Target, a bacterial MBL fold metallo-hydrolase: MSPTLYLRQIEVGEMANYVYLIGSTRTKKAAVIDPAWEIDRIVKLAQADGMRLTHILVTHTHPDHVGGKLFNLQIQGVAELLDRIDAKVIVHQAEASHLTPFAGSNIMRVEHGDTLSLGDIVVTMIHTPGHTPGSQCFLVQDHLIAGDTLFIGSCGRVDLPSSSPEQMYDSLTNRVMKLDDKTVVLPGHNYAAGRTSSSIGEERNTNPYLQCRSLAAFLRVTGHA

Starting minibinder, 63 residues: MSEDGVEILAKFEVDGKVRYLIIRDKDGKPYIVFLKNYEEQINKLPPEIREEVRRIVEEILKR

Backbone model:
Amino acid sequence: MSPTLYLRQIEVGEMANYVYLIGSTRTKKAAVIDPAWEIDRIVKLAQADGMRLTHILVTHTHPDHVGGKLFNLQIQGVAELLDRIDAKVIVHQAEASHLTPFAGSNIMRVEHGDTLSLGDIVVTMIHTPGHTPGSQCFLVQDHLIAGDTLFIGSCGRVDLPSSSPEQMYDSLTNRVMKLDDKTVVLPGHNYAAGRTSSSIGEERNTNPYLQCRSLAAFLRVTGHA
Amino acid sequence: MSEDGVEILAKFEVDGKVRYLIIRDKDGKPYIVFLKNYEEQINKLPPEIREEVRRIVEEILKR
């Protein structure tokens, strides 16, 4: 991690979600990624670290990542955070309409390859549809904040409404696995007991979903053939 | 599906331990039930399904 990169992994809520804070120690500007569940705690942690939250980055719009109703739960998220901070909400254009009730005019729609500057820190948007149509990862220096696209030893579910195993296979094969082997993988959930991160190199060699040699194999292991 | 009209739609496991369930009641309404502090979680459900859900959770934890 470069001397100016600020990065914090915060486990929140009942579904083992990771919220990330990223930013510049030089400018003190930061973004929060997938803020949900424990908004007061997230804000207090950023304040204790001396960081000013200027952006909210959304990997995808499921309620455990952005807040809202999930079955019998009401989860705090983007709406509650926007009551506390003045921030732009970065979301892939394919899912931006899902955030209108929460974020209104604060929404900034992005596409694959767009960048965001947090002072001297640059964040690149990598569109990785599959789990949802607007799923994206955030690449910042040597770190991939992967949401629910890639987990340690697994990948996001592709058996839900609006998911696509074909798109997930393409996203993993043609975008995620093209990253340098040293790239740190930071997942959206703490699903790997005892581990909080991995690397593209390790996942390439050990992740069964990345070991599929064809779309047909991927469809079989995900229960689609 | 249980004979009490509560159907398990999904179980989520980490290291062989179920962390939460997605269930459906007899009217088709879905609920998520976390096994961590399950007694507190069950008390938040509608009263009519609490005992059925408790039986399901305790059977899972017995294994």
């Amino acid at each position: 991690m470069s001397p100016t990169l600020y990065l914090r992994q915060i486990e929140v809520g009942e579904m083992a979600n990771y919220v990330y804070l990223i930013g510049s120690t030089r400018t003190k500007k930061a973004a929060v990624i997938d803020p949900a569940w424990e908004i007061d705690r997230i804000v207090k942690l950023a304040q204790a670290d001396g960081m000013r939250l200027t952006h909210i980055l959304v990997t995808h719009t499921h309620p455990d990542h952005v807040g809202g109703k999930l079955f019998n739960l009401q989860i705090q998220g983007v709406a509650e955070l926007l009551d506390r901070i003045d921030a732009k909400v970065i979301v892939h254009q394919a899912e931006a309409s899902h955030l209108t009730p929460f974020a209104g005019s604060n929404i900034m729609r992005v596409e694959h390859g767009d960048t965001l500057s947090l002072g001297d820190i640059v964040v690149t948007m990598i569109h990785t549809p599959g789990h949802t149509p607007g799923s994206q990862c955030f690449l910042v220096q040597d770190h991939l904040i992967a949401g629910d696209t890639l987990f340690i030893g697994s990948c996001g579910r592709v058996d839900l409404p609006s998911s696509s195993p074909e798109q997930m296979y393409d996203s993993l094969t043609n975008r995620v696995m093209k990253l340098d082997d040293k790239t740190v993988v930071l997942p959206g959930h703490n699903y790997a007991a005892g581990r909080t991160s991995s690397s593209i190199g390790e996942e390439r060699n050990t992740n069964p979903y990345l070991q599929c040699r064809s779309l047909a194999a991927f469809l079989r292991v995900t229960g689609h053939a | 599906m249980s004979e009490d009209g509560v159907e398990i739609l999904a179980k989520f496991e980490v290291d062989g331990k179920v962390r939460y369930l997605i269930i459906r009641d007899k009217d088709g309404k879905p609920y998520i039930v976390f096994l961590k502090n399950y007694e507190e979680q069950i008390n938040k459900l509608p009263p009519e399904i609490r005992e059925e859900v408790r039986r399901i959770v305790e059977e899972i934890l017995k294994r």

The target site lay almost entirely in loops. It comprised the acidic E11 and E14, the nonpolar M15 and W37, a largely hydrophobic stretch of L70, F71, N72 and L73, the segment from F151 to S154, and R157, Y191 and A192. All structures and binding effects described here were computed, not measured. Each design was compared with its parent, the best binder up to that point. The first parent was the starting sequence, which could not be placed reliably on the target.

## Design 1: Y31→M

The Y31→M edit appeared neutral for predicted binding. It replaced an aromatic ring in binder strand 3 with a flexible, nonpolar side chain, but neither version had a dependable pose from which to read contacts. The parent was kept.

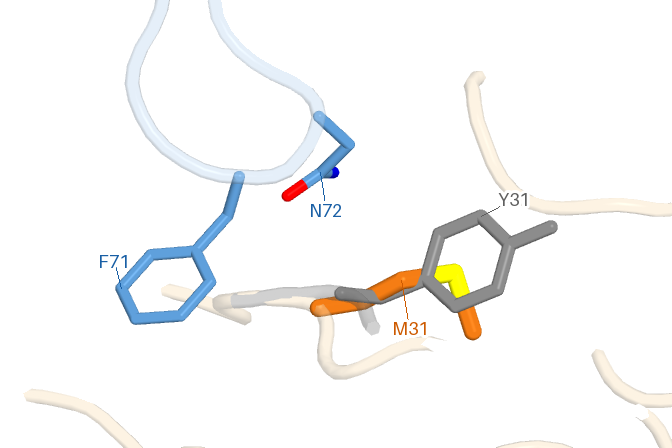
Y31→M near target F71 and N72, with the old side chain in gray, the new one in orange and target residues in blue. Dashes in these pictures mark polar contacts in a single prediction; the text follows the consensus of the predictions, so the two can differ.

## Design 2: F12→Y/E40→K

F12→Y/E40→K left predicted affinity essentially as it was. The edits added a hydroxyl in binder strand 1 and reversed a charge in helix 1. The binder's placement remained uncertain, and the pair was not adopted.

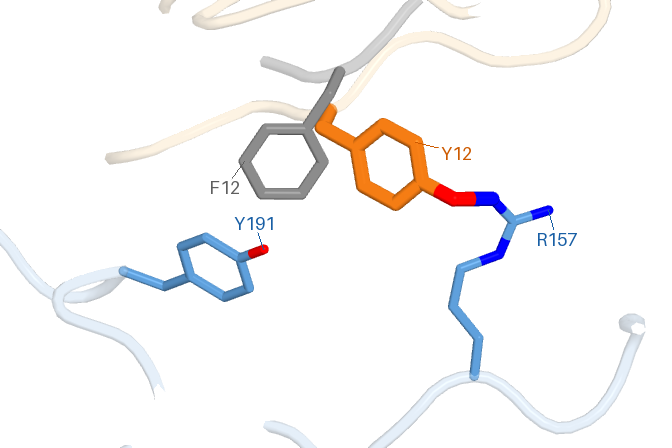
F12→Y beside target R157 and Y191.

## Design 3: R19→P/K36→D

In the R19→P/K36→D variant, computed affinity fell below the parent's, and both edits were dropped. No reliable contacts were available to explain this. Proline lacks a backbone NH and may have disturbed binder strand 2, although the charge reversal at loop position 36 could also have contributed.

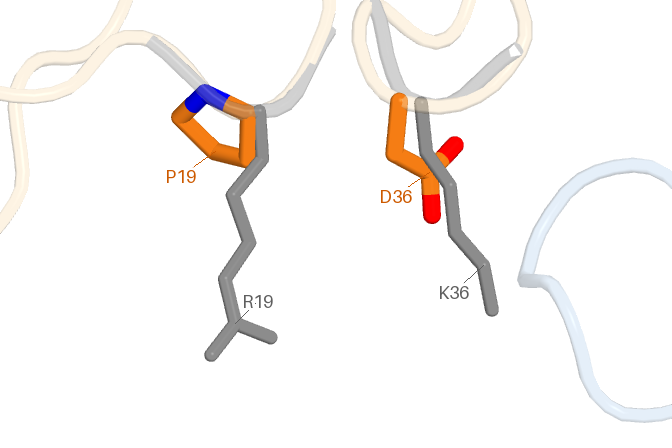
R19→P/K36→D, with the old binder laid onto the new pose and no target residue close enough to draw.

## Design 4: F12→Y/D15→E

With F12→Y/D15→E, modelled binding came out about equal to the parent's. The strand 1 tyrosine was paired here with a longer acidic side chain in a binder loop. A well-defined pose was still lacking, so the starting sequence remained the parent.

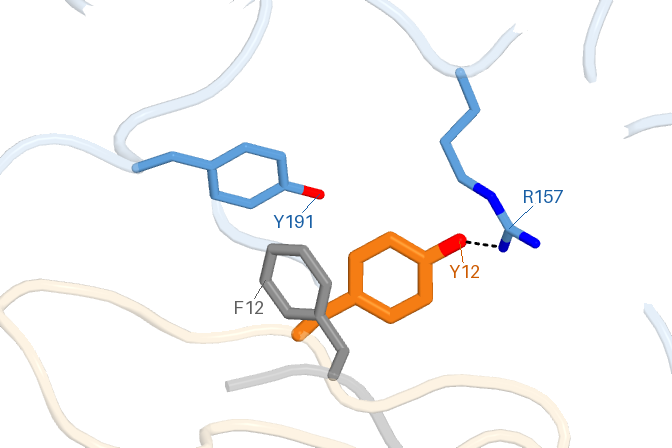
F12→Y with target R157 and Y191.

## Design 5: A10→I/E40→K/Q41→S

Of the parent and the A10→I/E40→K/Q41→S variant, the better predicted binder was the variant. It took up a credible pose in which K40, in binder helix 1, formed a salt bridge with target E14. Binder I10, in strand 1, only grazed target R157, and binder S41 made no lasting contact.

Lysine plausibly suited an acidic partner that glutamate would have repelled. However, E40→K had brought no gain alongside F12→Y in design 2, so it could not be credited alone. All three edits were carried forward.

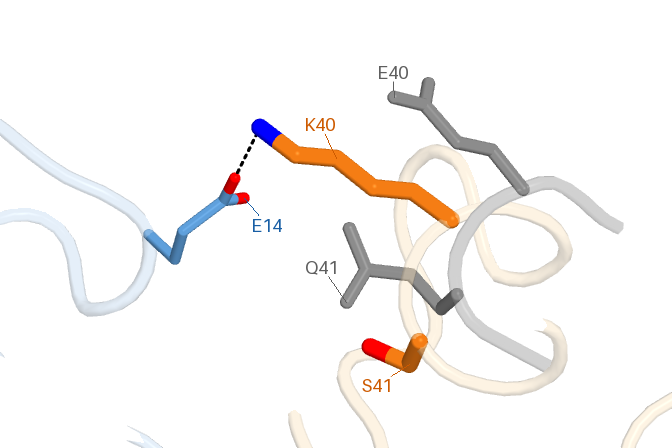
E40→K/Q41→S with target E14.

## Design 6: I22→Y/K44→F

In terms of predicted binding, I22→Y/K44→F was a large step backward. In the parent, I22 of binder strand 2 rested against target F71, and K44 of helix 1 lay against target L73. The variant could no longer be positioned reliably. One or both aromatic rings may have been too bulky or rigid for this target loop. Neither edit was kept.

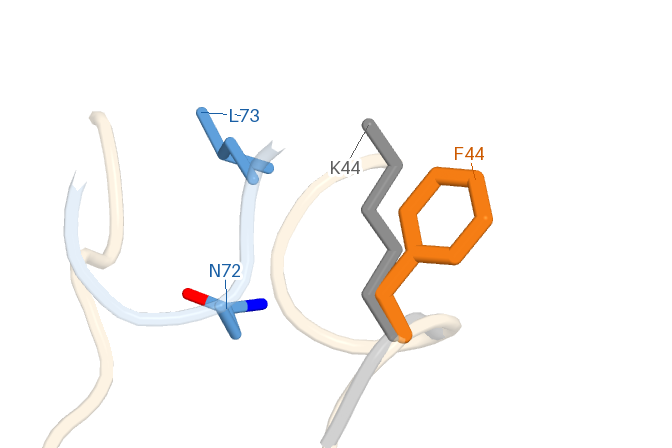
K44→F near target N72 and L73, with the variant laid onto the parent's pose.

## Design 7: I32→Y/F34→R

I32→Y/F34→R appeared to hurt modelled binding severely and was discarded. Both positions lay in binder strand 3, where I32 had contacted target F71 and L73 and made a backbone hydrogen bond to target N72. Binder F34 had nestled against target E14, M15 and L73.

The variant had no trustworthy pose. Placing a charged arginine against methionine and leucine was a plausible cause, despite the nearby glutamate, but its effect could not be separated from the tyrosine's.

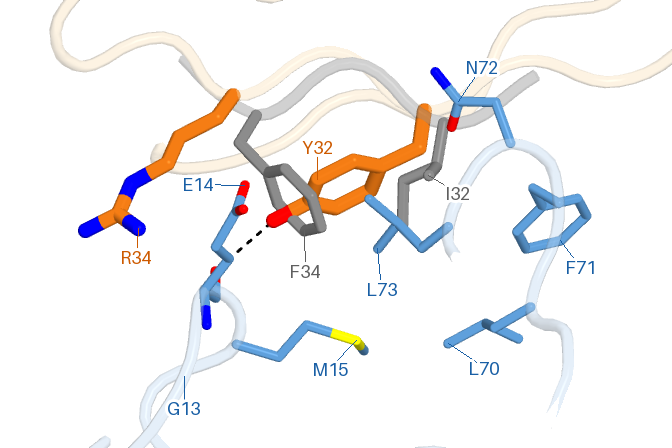
I32→Y/F34→R among target G13 to M15 and L70 to L73.

## Design 8: D15→L

D15→L improved predicted affinity and was carried forward. The aspartate in this binder loop had only brushed target Y191, whereas leucine packed against target G153 and A192. These small, uncharged residues probably offered a surface better suited to a hydrocarbon than to a carboxylate.

The gain may also have been partly indirect. Binder R19 acquired a hydrogen bond to the backbone of target Y191, binder Y20 gained one to target R157, and binder K40 added packing against target E14.

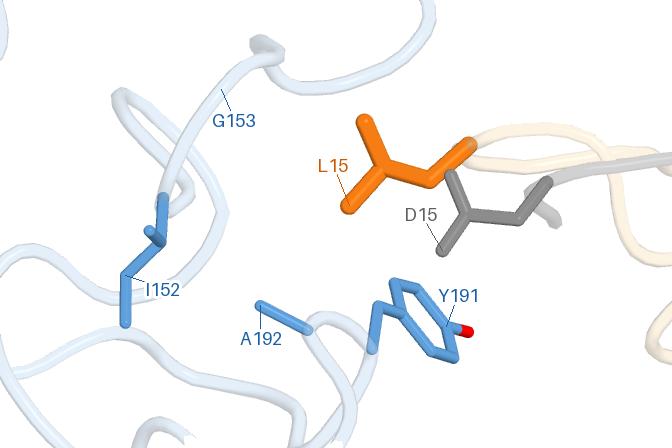
D15→L with target I152, G153, Y191 and A192.

## Design 9: F12→Y/K44→R

In the F12→Y/K44→R variant, computed affinity rose far above the parent's, and both edits were retained. Binder Y12 lay against target R157 and Y191, as phenylalanine had. Binder R44, like the parent's lysine, formed a salt bridge with target E14 and contacted target L73. Elsewhere, binder K36 gained a hydrogen bond to the backbone of target G13.

Such similar contacts did not explain the size of the gain. Arginine's broad, charged head may have paired better with glutamate, but neither edit was tested alone.

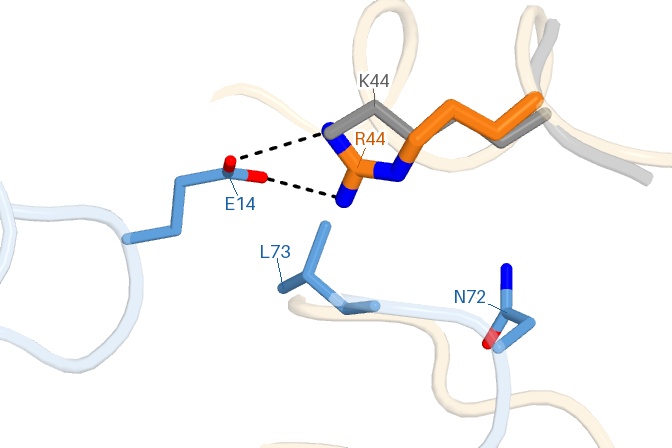
K44→R with target E14, N72 and L73.

## Design 10: V14→A/D25→L

With V14→A/D25→L, predicted binding came out much weaker than the parent's, and the pose became uncertain. V14 in binder strand 1 had packed against target Y191, while D25 in strand 2 had no persistent target contact. Alanine may have been too short to preserve that packing, though leucine could also have affected the binder's own fold. The parent was kept.

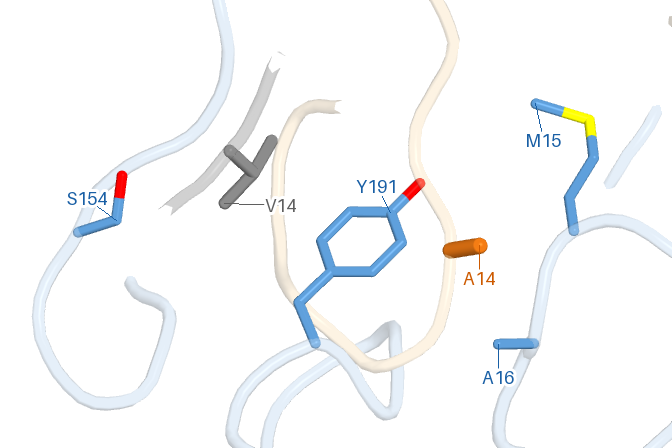
V14→A near target M15, A16, S154 and Y191, with the variant laid onto the parent's pose.

## Design 11: I32→L

Between the parent and the I32→L variant, the prediction favored the parent, which was retained. Leucine in binder strand 3 preserved isoleucine's contacts with target L70 and F71 and its backbone hydrogen bond to target N72, so local contacts did not explain the decline. Elsewhere, binder L15 lost contact with target S154.

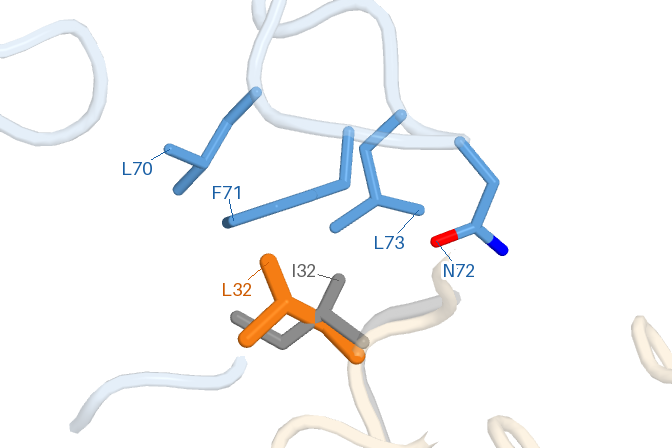
I32→L with target L70, F71, N72 and L73.

## Design 12: I32→W

For modelled binding, I32→W was neither a gain nor a loss, and isoleucine stayed. Tryptophan still met target L70 and F71 but lacked the backbone hydrogen bond to target N72, and binder L15 again lost target S154. New packing of binder K36 against target E14 and A16 may have compensated. Since a large ring was tolerated where leucine was not, size alone did not seem to govern this position.

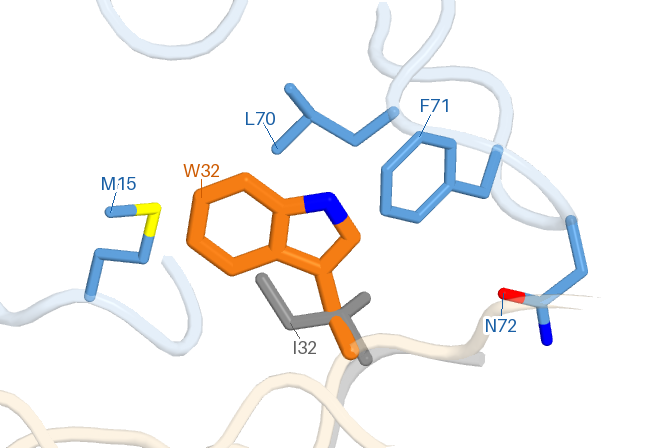
I32→W with target M15, L70, F71 and N72.

## Design 13: Y31→T/K40→Q

Y31→T/K40→Q seemed to make little difference to predicted binding and was not adopted. Threonine in binder strand 3 touched target N72 as tyrosine had. Glutamine in helix 1 kept the packing against target E14 but gave up the salt bridge. That bridge therefore appeared dispensable in this background, perhaps because binder R44 also paired with target E14.

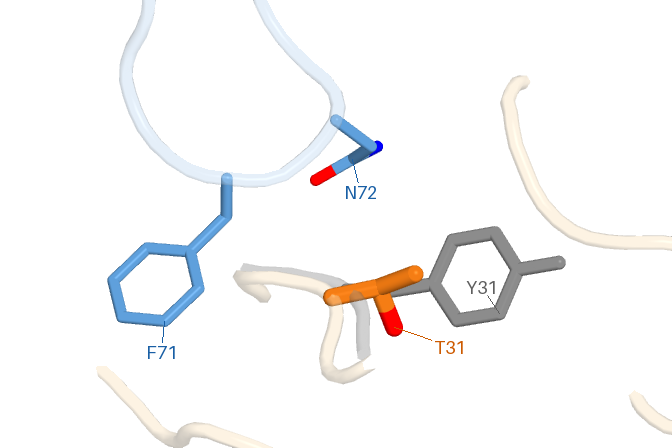
Y31→T beside target F71 and N72.

## Design 14: I22→V/P30→E

I22→V/P30→E raised computed affinity, and the variant became the parent. Both binder positions, in strands 2 and 3 respectively, contacted target F71 before and after, leaving the cause unclear. The smaller valine may have accommodated the ring better, or removing proline may have made strand 3 more regular.

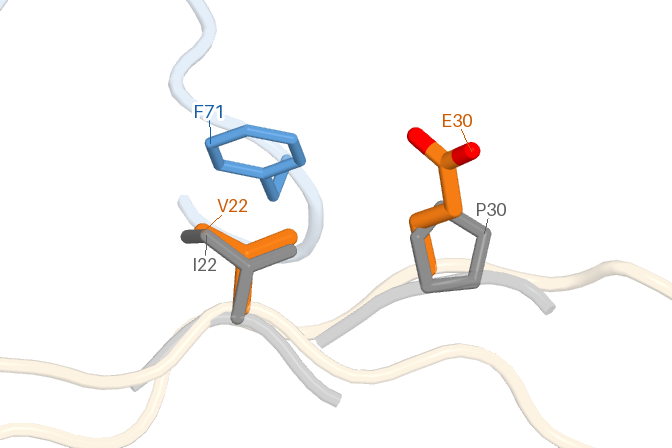
I22→V/P30→E with target F71.

## Design 15: K29→E/L35→F

In the K29→E/L35→F variant, predicted affinity roughly matched the parent's. Neither binder position, 29 in strand 3 or 35 in a loop, engaged the target consistently before or after, which probably explained the tolerance of a charge reversal and a larger side chain. Binder K36 gained packing against target E14 without evident benefit. The edits were not kept.

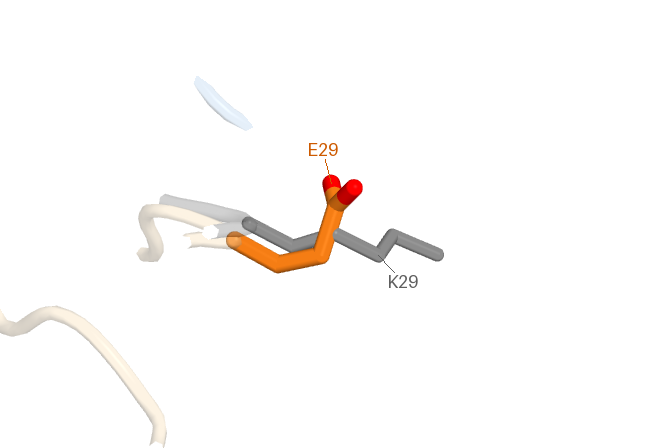
K29→E, with no target residue close enough to draw.

## Final design and interface preferences

Design 14 was the best overall: MSEDGVEILIKYEVLGKVRYLVIRDKDGKEYIVFLKNYEKSINRLPPEIREEVRRIVEEILKR

It carried A10→I/F12→Y/D15→L/I22→V/P30→E/E40→K/Q41→S/K44→R, had a confidently modelled interface, and was predicted to bind far better than the starting sequence.

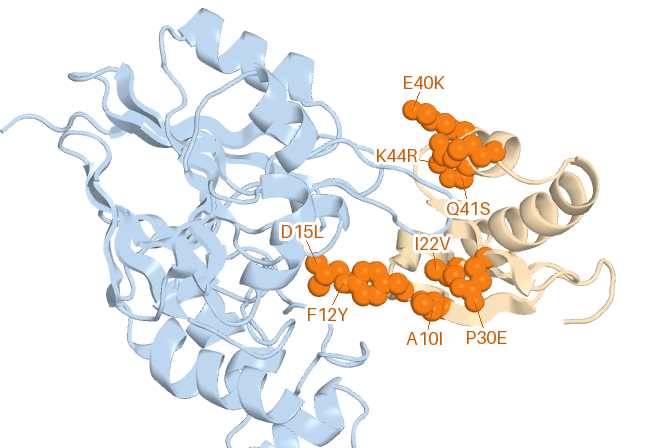
The final complex, with the target in pale blue, the binder in pale orange and side chains that differ from the start as orange spheres.

The predictions favored a binder that engaged three parts of the target. Around target R157 and Y191, they favored an aromatic residue at binder position 12 and aliphatic ones at 14 and 15, with binder L15 covering target G153, S154 and A192. Binder R19 and Y20 supplied hydrogen bonds. Along target L70 to L73, they favored the binder's compact V22 together with E30, and I32 with its backbone hydrogen bond to target N72. The ring of binder F34 linked this stretch to target M15 and W37. Opposite the target's acids, the favored side chains were basic: binder K36 paired with target E11, and binder K40 and R44 with target E14, although glutamine was tolerated at 40.

The clearest binder residues to avoid were aspartate at 15 and leucine at 32. The predictions also disfavored, as pairs only, aromatic rings at 22 and 44, tyrosine at 32 with arginine at 34, alanine at 14 with leucine at 25, and proline at 19 with aspartate at 36.